Reading an antibody interface against a SitI3 family protein

The target is a SitI3 family protein from Paenibacillus, possibly a single domain of it: MRIDETIGQLGFSIALIDTSDNPFGYESKFLSSDFKYNQSLNFRLDNDWDSIEGTKNILMVVFDIIDSTDSNFLFLHNDNECFYRVGGFLKINNEEGFWNRAEYRTFIETRDYQEMQ

The starting antibody Fv has heavy (H:) and light (L:) chains, each numbered sequentially, while target residues take no prefix: VH: EVQLVESGGGLVQPGGSLRLSCAASEFTVDDYLMSWVRQAPGKGLEWVSVIWVDGDTNYADSVKGRFTISRDSSKNTLYLQMNSLRAEDTAVYYCARPSSVPGFEYWGQGTLVTVSS VL: DIQMTQPPSPLFASVGDRVTITCRASQSIRTYLAWYQQKPGKAPKLLIYKASKLHSGVPSRFSGSGSETEFTLTISSLQPDDFATYYCQQSKEPPFTFGQGTKVEIK

Predicted structure:
């Protein structure tokens, strides 16, 4: 299922994709096996917006969703695997420095997380 | 239904080694974080070790450097290699796995390790 | 490391009593606390996660409360099946330490 609504006031559009018919997972660089998922939320930044503010708004929505469910998640920013939650445990990946930016970092500082080694 | 079955416990002399196994069914060991938890006779629960879905590991200070947690996806089995065993390592050893929440929902029946001359 | 402290065992109670078991963390764990029940010869059973969330299949007479460093497991009306040892465990960060346990015994 694809959501055609645009959250234009936040500087991005969103699509919800039902992947229940796909038996394959995402081939992760750092997880021990492929990440299995039955839904994908795809965010596209509005070219006319500041990319930092747009990404901050994406993270706001993402963490609101995460807080509302017990589901497993893998979050990607341009193929960078920024964090996962599996079994209720949040782990972040800062190999590319994504979390060095204060605007993004605030979303994990209020939560319990471990950093990938 | 999810099942965990520990094996490999027994009597061992101080300084000896032993490898515990935890055979899993109805899920893939690589897809979940998994832990070992022990309980000395008549005593409380003591967390021992975890292996994360990304392969990172953590250990209790009391076993660090002597115990190694690992898994073998081809056998769907979690392991605990115990070296330089001491009398205080005598315990029932459980393997445990969370579900979608922070907390260990699934436990094996335990396997007894006795370290004695 | 985060140390978890439970009051000395045993706690004596009768069927029908309201039973309160406390657990204290040496530093804030926010709400990342689990409660387990264990009977002799058996593996622990998860009762409560995230301090107050009742695990599936657990009777509603069990409840959890608290945050930060002070937590409470309450059994509203003790049943014969509830005589057991109860452990708290912090689920915030490794080492995922347990309290020493509180045994509920018949008065």
């Amino acid at each position: 299922m694809r959501i055609d609504e645009t959250i234009g006031q936040l500087g991005f559009s969103i699509a919800l994709i039902d992947t229940s018919d796909n038996p394959f997972g995402y081939e992760s660089k750092f997880l021990s096996s492929d990440f299995k998922y039955n839904q994908s939320l795809n965010f596209r930044l509005d070219n006319d917006w500041d990319s930092i503010e747009g990404t901050k708004n994406i993270l706001m929505v993402v963490f609101d969703i995460i807080d509302s469910t017990d589901s497993n998640f893998l979050f990607l920013h341009n193929d960078n695997e920024c964090f996962y939650r599996v079994g209720g445990f949040l782990k972040i990946n800062n190999e590319e420095g994504f979390w060095n930016r204060a605007e993004y970092r605030t979303f994990i500082e209020t939560r319990d997380y471990q950093e990938m080694q | 239904e999810v099942q965990l079955v520990e094996s490999g416990g027994g009597l061992v002399q101080p300084g000896g080694s032993l490898r515990l196994s935890c055979a899993a069914s109805e899920f893939t060991v690589d897809d979940y974080l998994m832990s070992w938890v022990r309980q000395a006779p008549g005593k409380g629960l003591e967390w021992v070790s975890v292996i994360w879905v990304d392969g990172d590991t953590n250990y209790a200070d009391s076993v660090k450097g002597r115990f190694t947690i690992s898994r073998d996806s081809s056998k769907n089995t979690l392991y605990l290699q115990m070296n330089s065993l001491r009398a205080e390592d005598t315990a029932v050893y459980y393997c445990a796995r969370p579900s979608s929440v922070p907390g260990f929902e699934y436990w094996g029946q335990g396997t007894l390790v006795t370290v004695s001359s | 490391d985060i140390q978890m402290t439970q009051p000395p065992s045993p706690l004596f109670a009768s069927v029908g009593d309201r039973v309160t078991i406390t657990c204290r963390a040496s530093q804030s764990i926010r709400t990342y606390l689990a409660w387990y029940q264990q009977k002799p010869g058996k593996a622990p059973k998860l009762l409560i996660y995230k301090a107050s969330k009742l695990h599936s299949g657990v009777p509603s007479r069990f409840s959890g409360s608290g945050s930060e460093t002070e937590f409470t497991l309450t059994i509203s009306s003790l049943q014969p099946d509830d005589f057991a040892t109860y452990y708290c465990q912090q689920s915030k960060e490794p080492p995922f330490t347990f309290g020493q346990g509180t045994k509920v015994e018949i008065k």

Every structure and binding outcome here comes from prediction, and none has been measured.

The starting design is the first incumbent. In it, H:Asp54 hydrogen-bonds to Tyr84 and forms a salt bridge with Lys91, while H:Ser99 grazes Gly87 and L:Tyr49 grazes Asp70. Is there a predicted binding penalty from H:Asp54Glu/H:Ser99Tyr/L:Tyr49Asn?

Result: Yes, a penalty, with no reliable pose. Glutamate keeps the charge but may reach too far, though any of these mutations could be responsible.

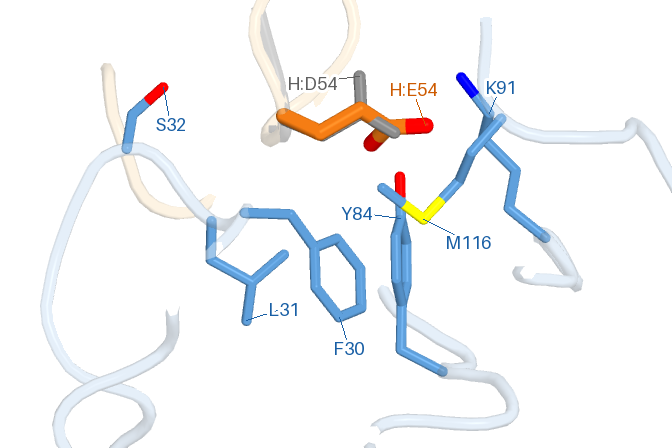
H:Asp54Glu is overlaid on the incumbent's pose near Tyr84 and Lys91, with the old side chain gray, the new one orange and target residues blue. Throughout, dashed lines are the polar contacts of just the one model drawn; only those that persist from model to model count as bonds in the text.

H:Ser100 rests against Asp70 and shares a backbone hydrogen bond with Gly88. H:Gly103 has no steady contact, and L:Ile29 only brushes Asp112. Is H:Ser100Asn/H:Gly103Ser/L:Ile29Val predicted to improve on the incumbent?

Result: No, it is a step backward, and its placement is uncertain. Replacing glycine could restrict the CDR-H3 loop, but the contacts identify no culprit.

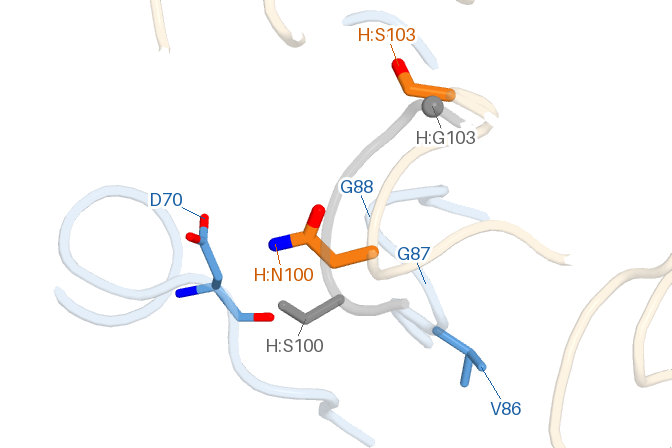
H:Ser100Asn/H:Gly103Ser is overlaid on the incumbent's pose near Asp70 and Gly88.

The framework residue L:Tyr49 lies just within reach of Asp70. Is L:Tyr49His tolerated without loss of predicted affinity?

Result: Yes, with affinity about unchanged, so the incumbent stays. Histidine makes no steady contact, and elsewhere H:Asp31 gains a salt bridge with Lys36. The tyrosine probably contributes little.

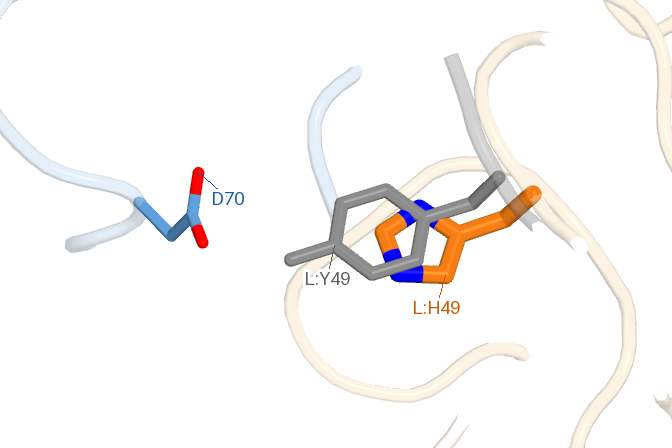
L:Tyr49His is shown with Asp70.

H:Asp54 engages Tyr84 and Lys91, whereas L:Ile29 hardly meets Asp112. Does H:Asp54Trp/L:Ile29Trp carry a predicted penalty?

Result: It does, and no convincing complex emerges. Tryptophan cannot form the salt bridge, and its bulk could disturb either loop.

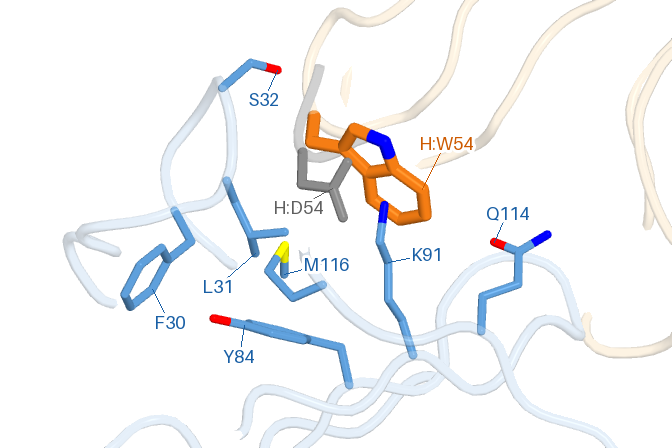
H:Asp54Trp is shown near Tyr84, Lys91 and Met116.

In CDR-H3, H:Pro98 lightly touches Gly87 and Phe89, and H:Phe104 has no lasting target contact. Should we expect H:Pro98Ala/H:Phe104Ser to beat the incumbent?

Result: No, it fares worse and has no dependable pose. Little direct contact is at stake, so one or both residues may support the loop's shape.

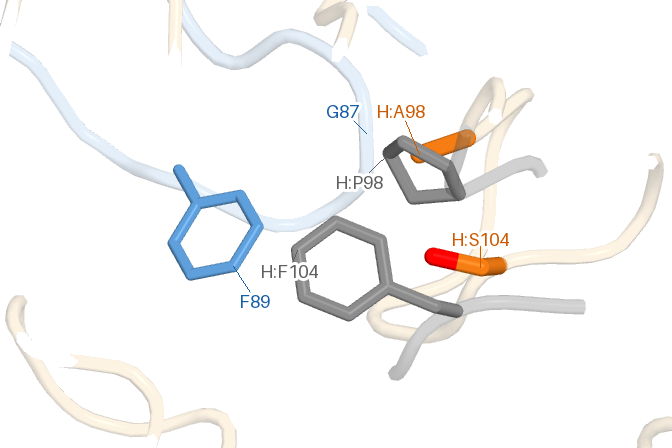
H:Pro98Ala/H:Phe104Ser is shown with Gly87 and Phe89.

H:Leu33 packs against Phe89, and L:Tyr32 against Asp112. H:Asp56 pairs with Lys91 and hydrogen-bonds to the Gln117 backbone. Does predicted affinity survive H:Leu33Val/H:Asp56Lys/L:Tyr32Met?

Result: No, affinity drops and the pose is unresolved. A lysine facing Lys91 would turn attraction into repulsion, a plausible cause that this variant does not isolate.

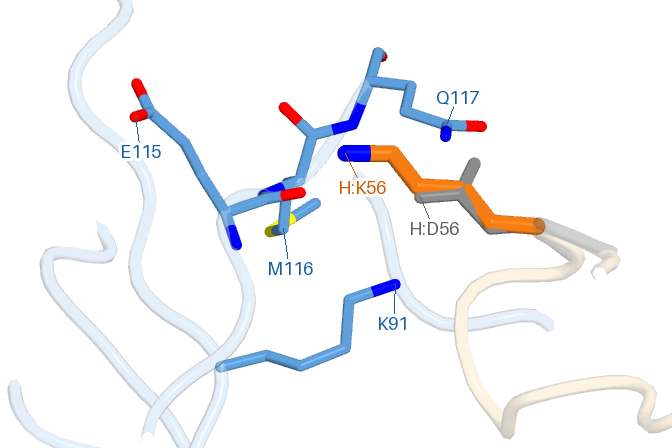
H:Asp56Lys is overlaid on the incumbent's pose near Lys91 and Gln117.

H:Asp30 leans on Ser32, H:Asp54 holds Tyr84 and Lys91, and H:Val101 sits against Asp70. Is any binding cost predicted for H:Asp30Tyr/H:Asp54Leu/H:Val101Gln?

Result: Yes, there is a cost, and no trustworthy pose. Leucine is close to aspartate in size but cannot make its polar bonds. The other mutations may also contribute.

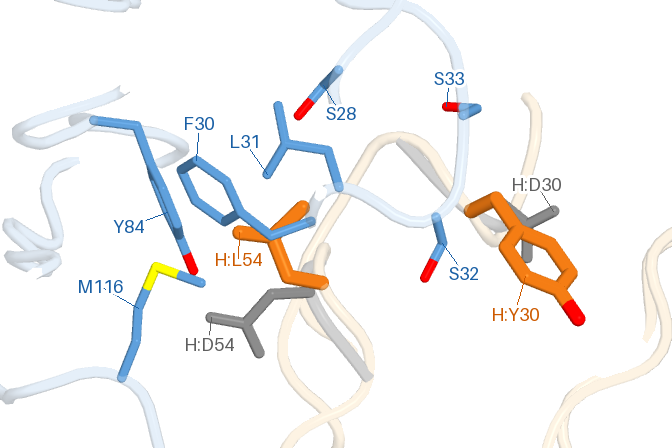
H:Asp30Tyr and H:Asp54Leu are overlaid on the incumbent's pose near Ser32 and Tyr84.

H:Val53 nestles against Leu31, Tyr84 and Val86, and its backbone hydrogen-bonds to Ser32. L:Lys92 forms a salt bridge with Asp112, and L:Phe96 contacts Phe89. Is H:Val53Ile/L:Lys92Ser/L:Phe96Trp a predicted improvement?

Result: Yes, and it becomes the incumbent. Isoleucine and tryptophan keep their predecessors' partners, while serine hydrogen-bonds to Asp112. Elsewhere, H:Pro98 settles against Gly87, L:Ser91 meets Phe89, and L:Arg30 bonds to the Glu109 backbone. Larger nonpolar side chains may fill the interface better, but the credit belongs to the set.

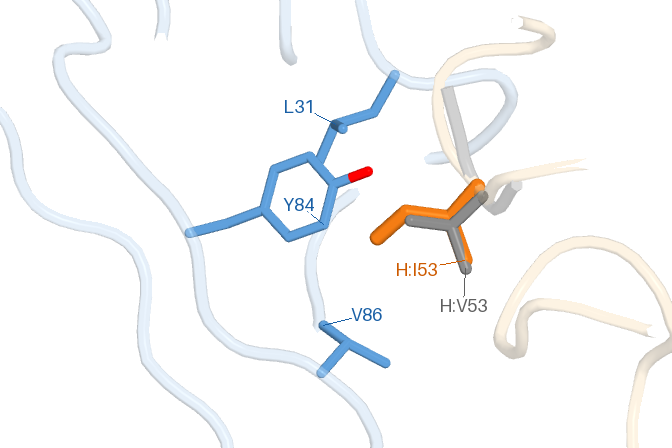
H:Val53Ile is shown with Leu31, Tyr84 and Val86.

H:Tyr32, in CDR-H1, makes no steady contact with the target. Is H:Tyr32Ile tolerated without a fall in computed affinity?

Result: Yes, and affinity even improves, so this mutation is carried forward. Isoleucine packs against Val86, probably extending the hydrophobic patch that H:Ile53 already covers.

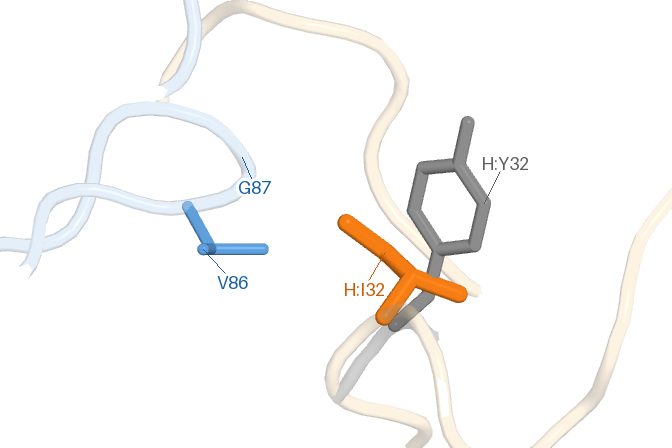
H:Tyr32Ile is shown with Val86 and Gly87.

L:Arg30 bonds to the backbones of Glu109 and Thr110, lies along Thr110 and Arg111, and forms a salt bridge with Asp112. L:Ser92 also hydrogen-bonds to Asp112. Is a penalty expected from L:Arg30Gln/L:Ser92Gly?

Result: Yes, a penalty. Glutamine only skims Thr110, and glycine skims Phe89 and Asp112. L:Glu93 now lies near the like-charged Asp112, while the H:Ser100 bond to Gly88 and the L:Ser91 contact with Phe89 disappear. Leaving Asp112 without its polar partners likely hurts.

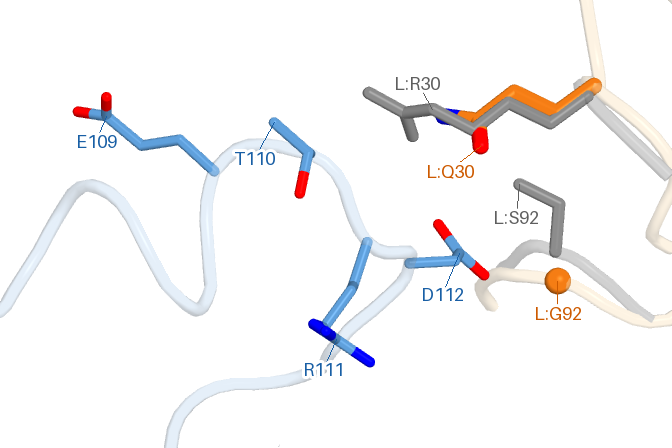
L:Arg30Gln/L:Ser92Gly is shown with Glu109, Thr110, Arg111 and Asp112.

H:Asp54 still bonds with Tyr84 and Lys91. Is H:Asp54Arg, on its own, predicted to outdo the incumbent?

Result: No, it is a large step backward, with no credible pose. Arginine would bring a long, positive side chain up to Lys91. Since the variants carrying glutamate, tryptophan and leucine also lose ground, this site probably wants both short reach and negative charge.

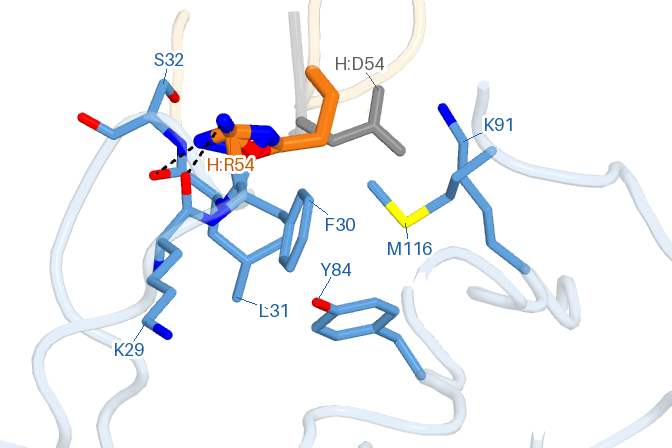
H:Asp54Arg is shown near Tyr84, Lys91 and Met116.

L:Tyr32, in CDR-L1, lies against Asp112. Can L:Tyr32Arg be made without losing predicted affinity?

Result: No, affinity falls sharply and the pose becomes uncertain. Despite the nearby acid, a long cation may be hard to fit near Arg111 and L:Arg30.

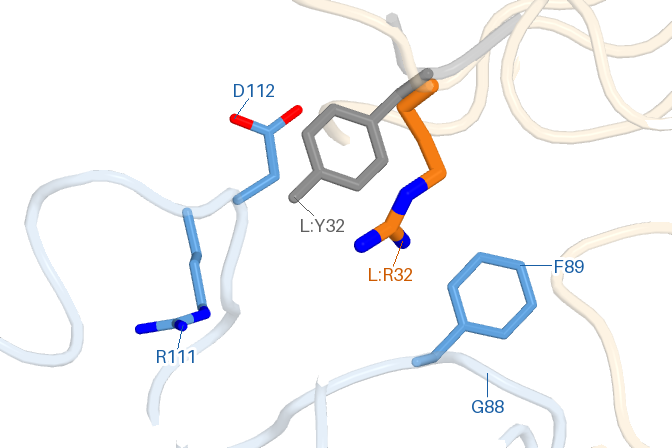
L:Tyr32Arg is overlaid on the incumbent's pose near Phe89, Arg111 and Asp112.

H:Ile53 covers Leu31, Tyr84 and Val86, with its backbone bonded to Ser32. Is there any modelled penalty from H:Ile53Pro?

Result: None, and no bonus either, so isoleucine stays. Proline retains Ser32, Tyr84 and Val86, though the Leu31 contact and the H:Ser100 bond to Gly88 are lost. A compact nonpolar residue seems sufficient here.

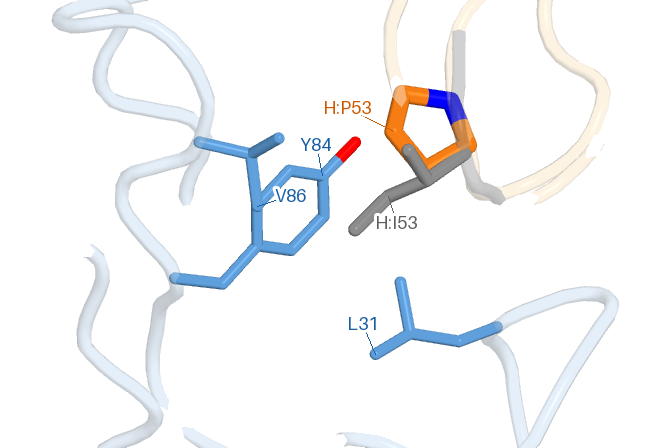
H:Ile53Pro is shown with Leu31, Tyr84 and Val86.

H:Ser100 touches Asp70 and bonds to Gly88 through its backbone, while L:Tyr32 rests on Asp112. Is H:Ser100Asn/L:Tyr32Gly predicted to surpass the incumbent?

Result: Yes, by a wide margin, and it takes over. Asparagine keeps serine's contacts, and glycine scarcely reaches Asp112, so the contacts do not explain the gain. Removing bulk at L:32 may ease crowding, which would fit the setbacks with methionine and arginine. However, neither mutation is tested alone, and H:Ser100Asn also appeared in a losing variant.

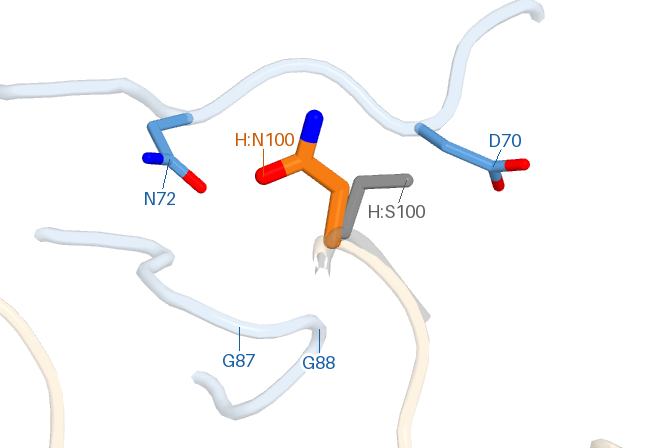
H:Ser100Asn is shown with Asp70, Asn72 and Gly88.

H:Gly55, in CDR-H2, makes only glancing contact with Ser32. Is H:Gly55Phe tolerated with its predicted affinity intact?

Result: Yes, affinity is roughly unchanged, and the incumbent stands. Phenylalanine packs against Ser32, and the H:Asp30 backbone gains a hydrogen bond to that residue. A small polar partner probably offers an aromatic ring little reward.

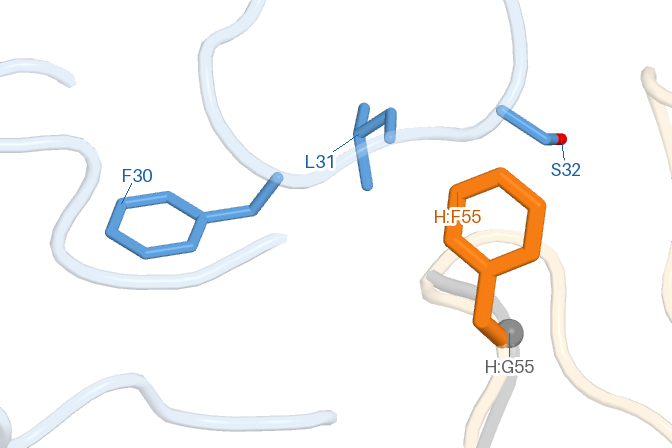
H:Gly55Phe is shown with Phe30, Leu31 and Ser32.

The best design overall carries H:Tyr32Ile/H:Val53Ile/H:Ser100Asn/L:Tyr32Gly/L:Lys92Ser/L:Phe96Trp. It has a confidently modelled interface and is predicted to bind far better than the start.

Its sequence is: VH: EVQLVESGGGLVQPGGSLRLSCAASEFTVDDILMSWVRQAPGKGLEWVSVIWIDGDTNYADSVKGRFTISRDSSKNTLYLQMNSLRAEDTAVYYCARPSNVPGFEYWGQGTLVTVSS VL: DIQMTQPPSPLFASVGDRVTITCRASQSIRTGLAWYQQKPGKAPKLLIYKASKLHSGVPSRFSGSGSETEFTLTISSLQPDDFATYYCQQSSEPPWTFGQGTKVEIK

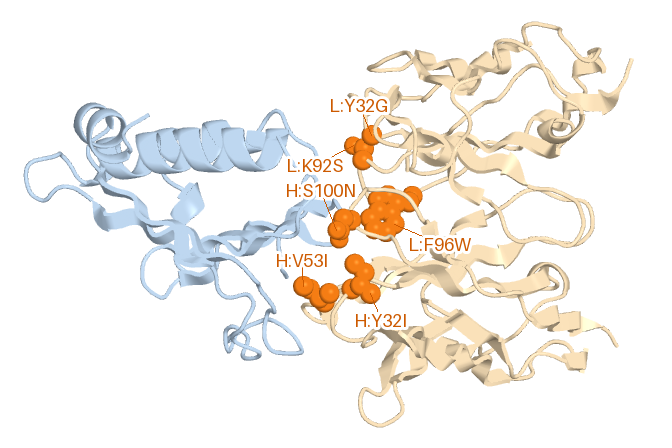
The final complex shows the target in pale blue and the binder in pale orange, with side chains that differ from the start as orange spheres.

Against this target, the predictions favor acidic partners for Lys91: aspartate at H:54, which also bonds to Tyr84, and probably at H:56. They favor compact nonpolar residues at H:32 and H:53 over Val86, with the H:53 backbone bonded to Ser32. In the best model, H:Leu33, H:Trp52, H:Pro102 and L:Trp96 surround Phe89, H:Asn100 bonds to the Gly88 backbone, and L:Lys50 pairs with Asp70. Asp112 appears to want polar partners such as L:Arg30 and L:Ser92, and glycine at L:32 does well in combination with H:Asn100.

The predictions argue against positive charge facing Lys91, arginine at L:32, stripping Asp112 of its partners, and replacing H:Pro98 and H:Phe104 together. Histidine at L:49, proline at H:53 and phenylalanine at H:55 are tolerated but bring no predicted gain.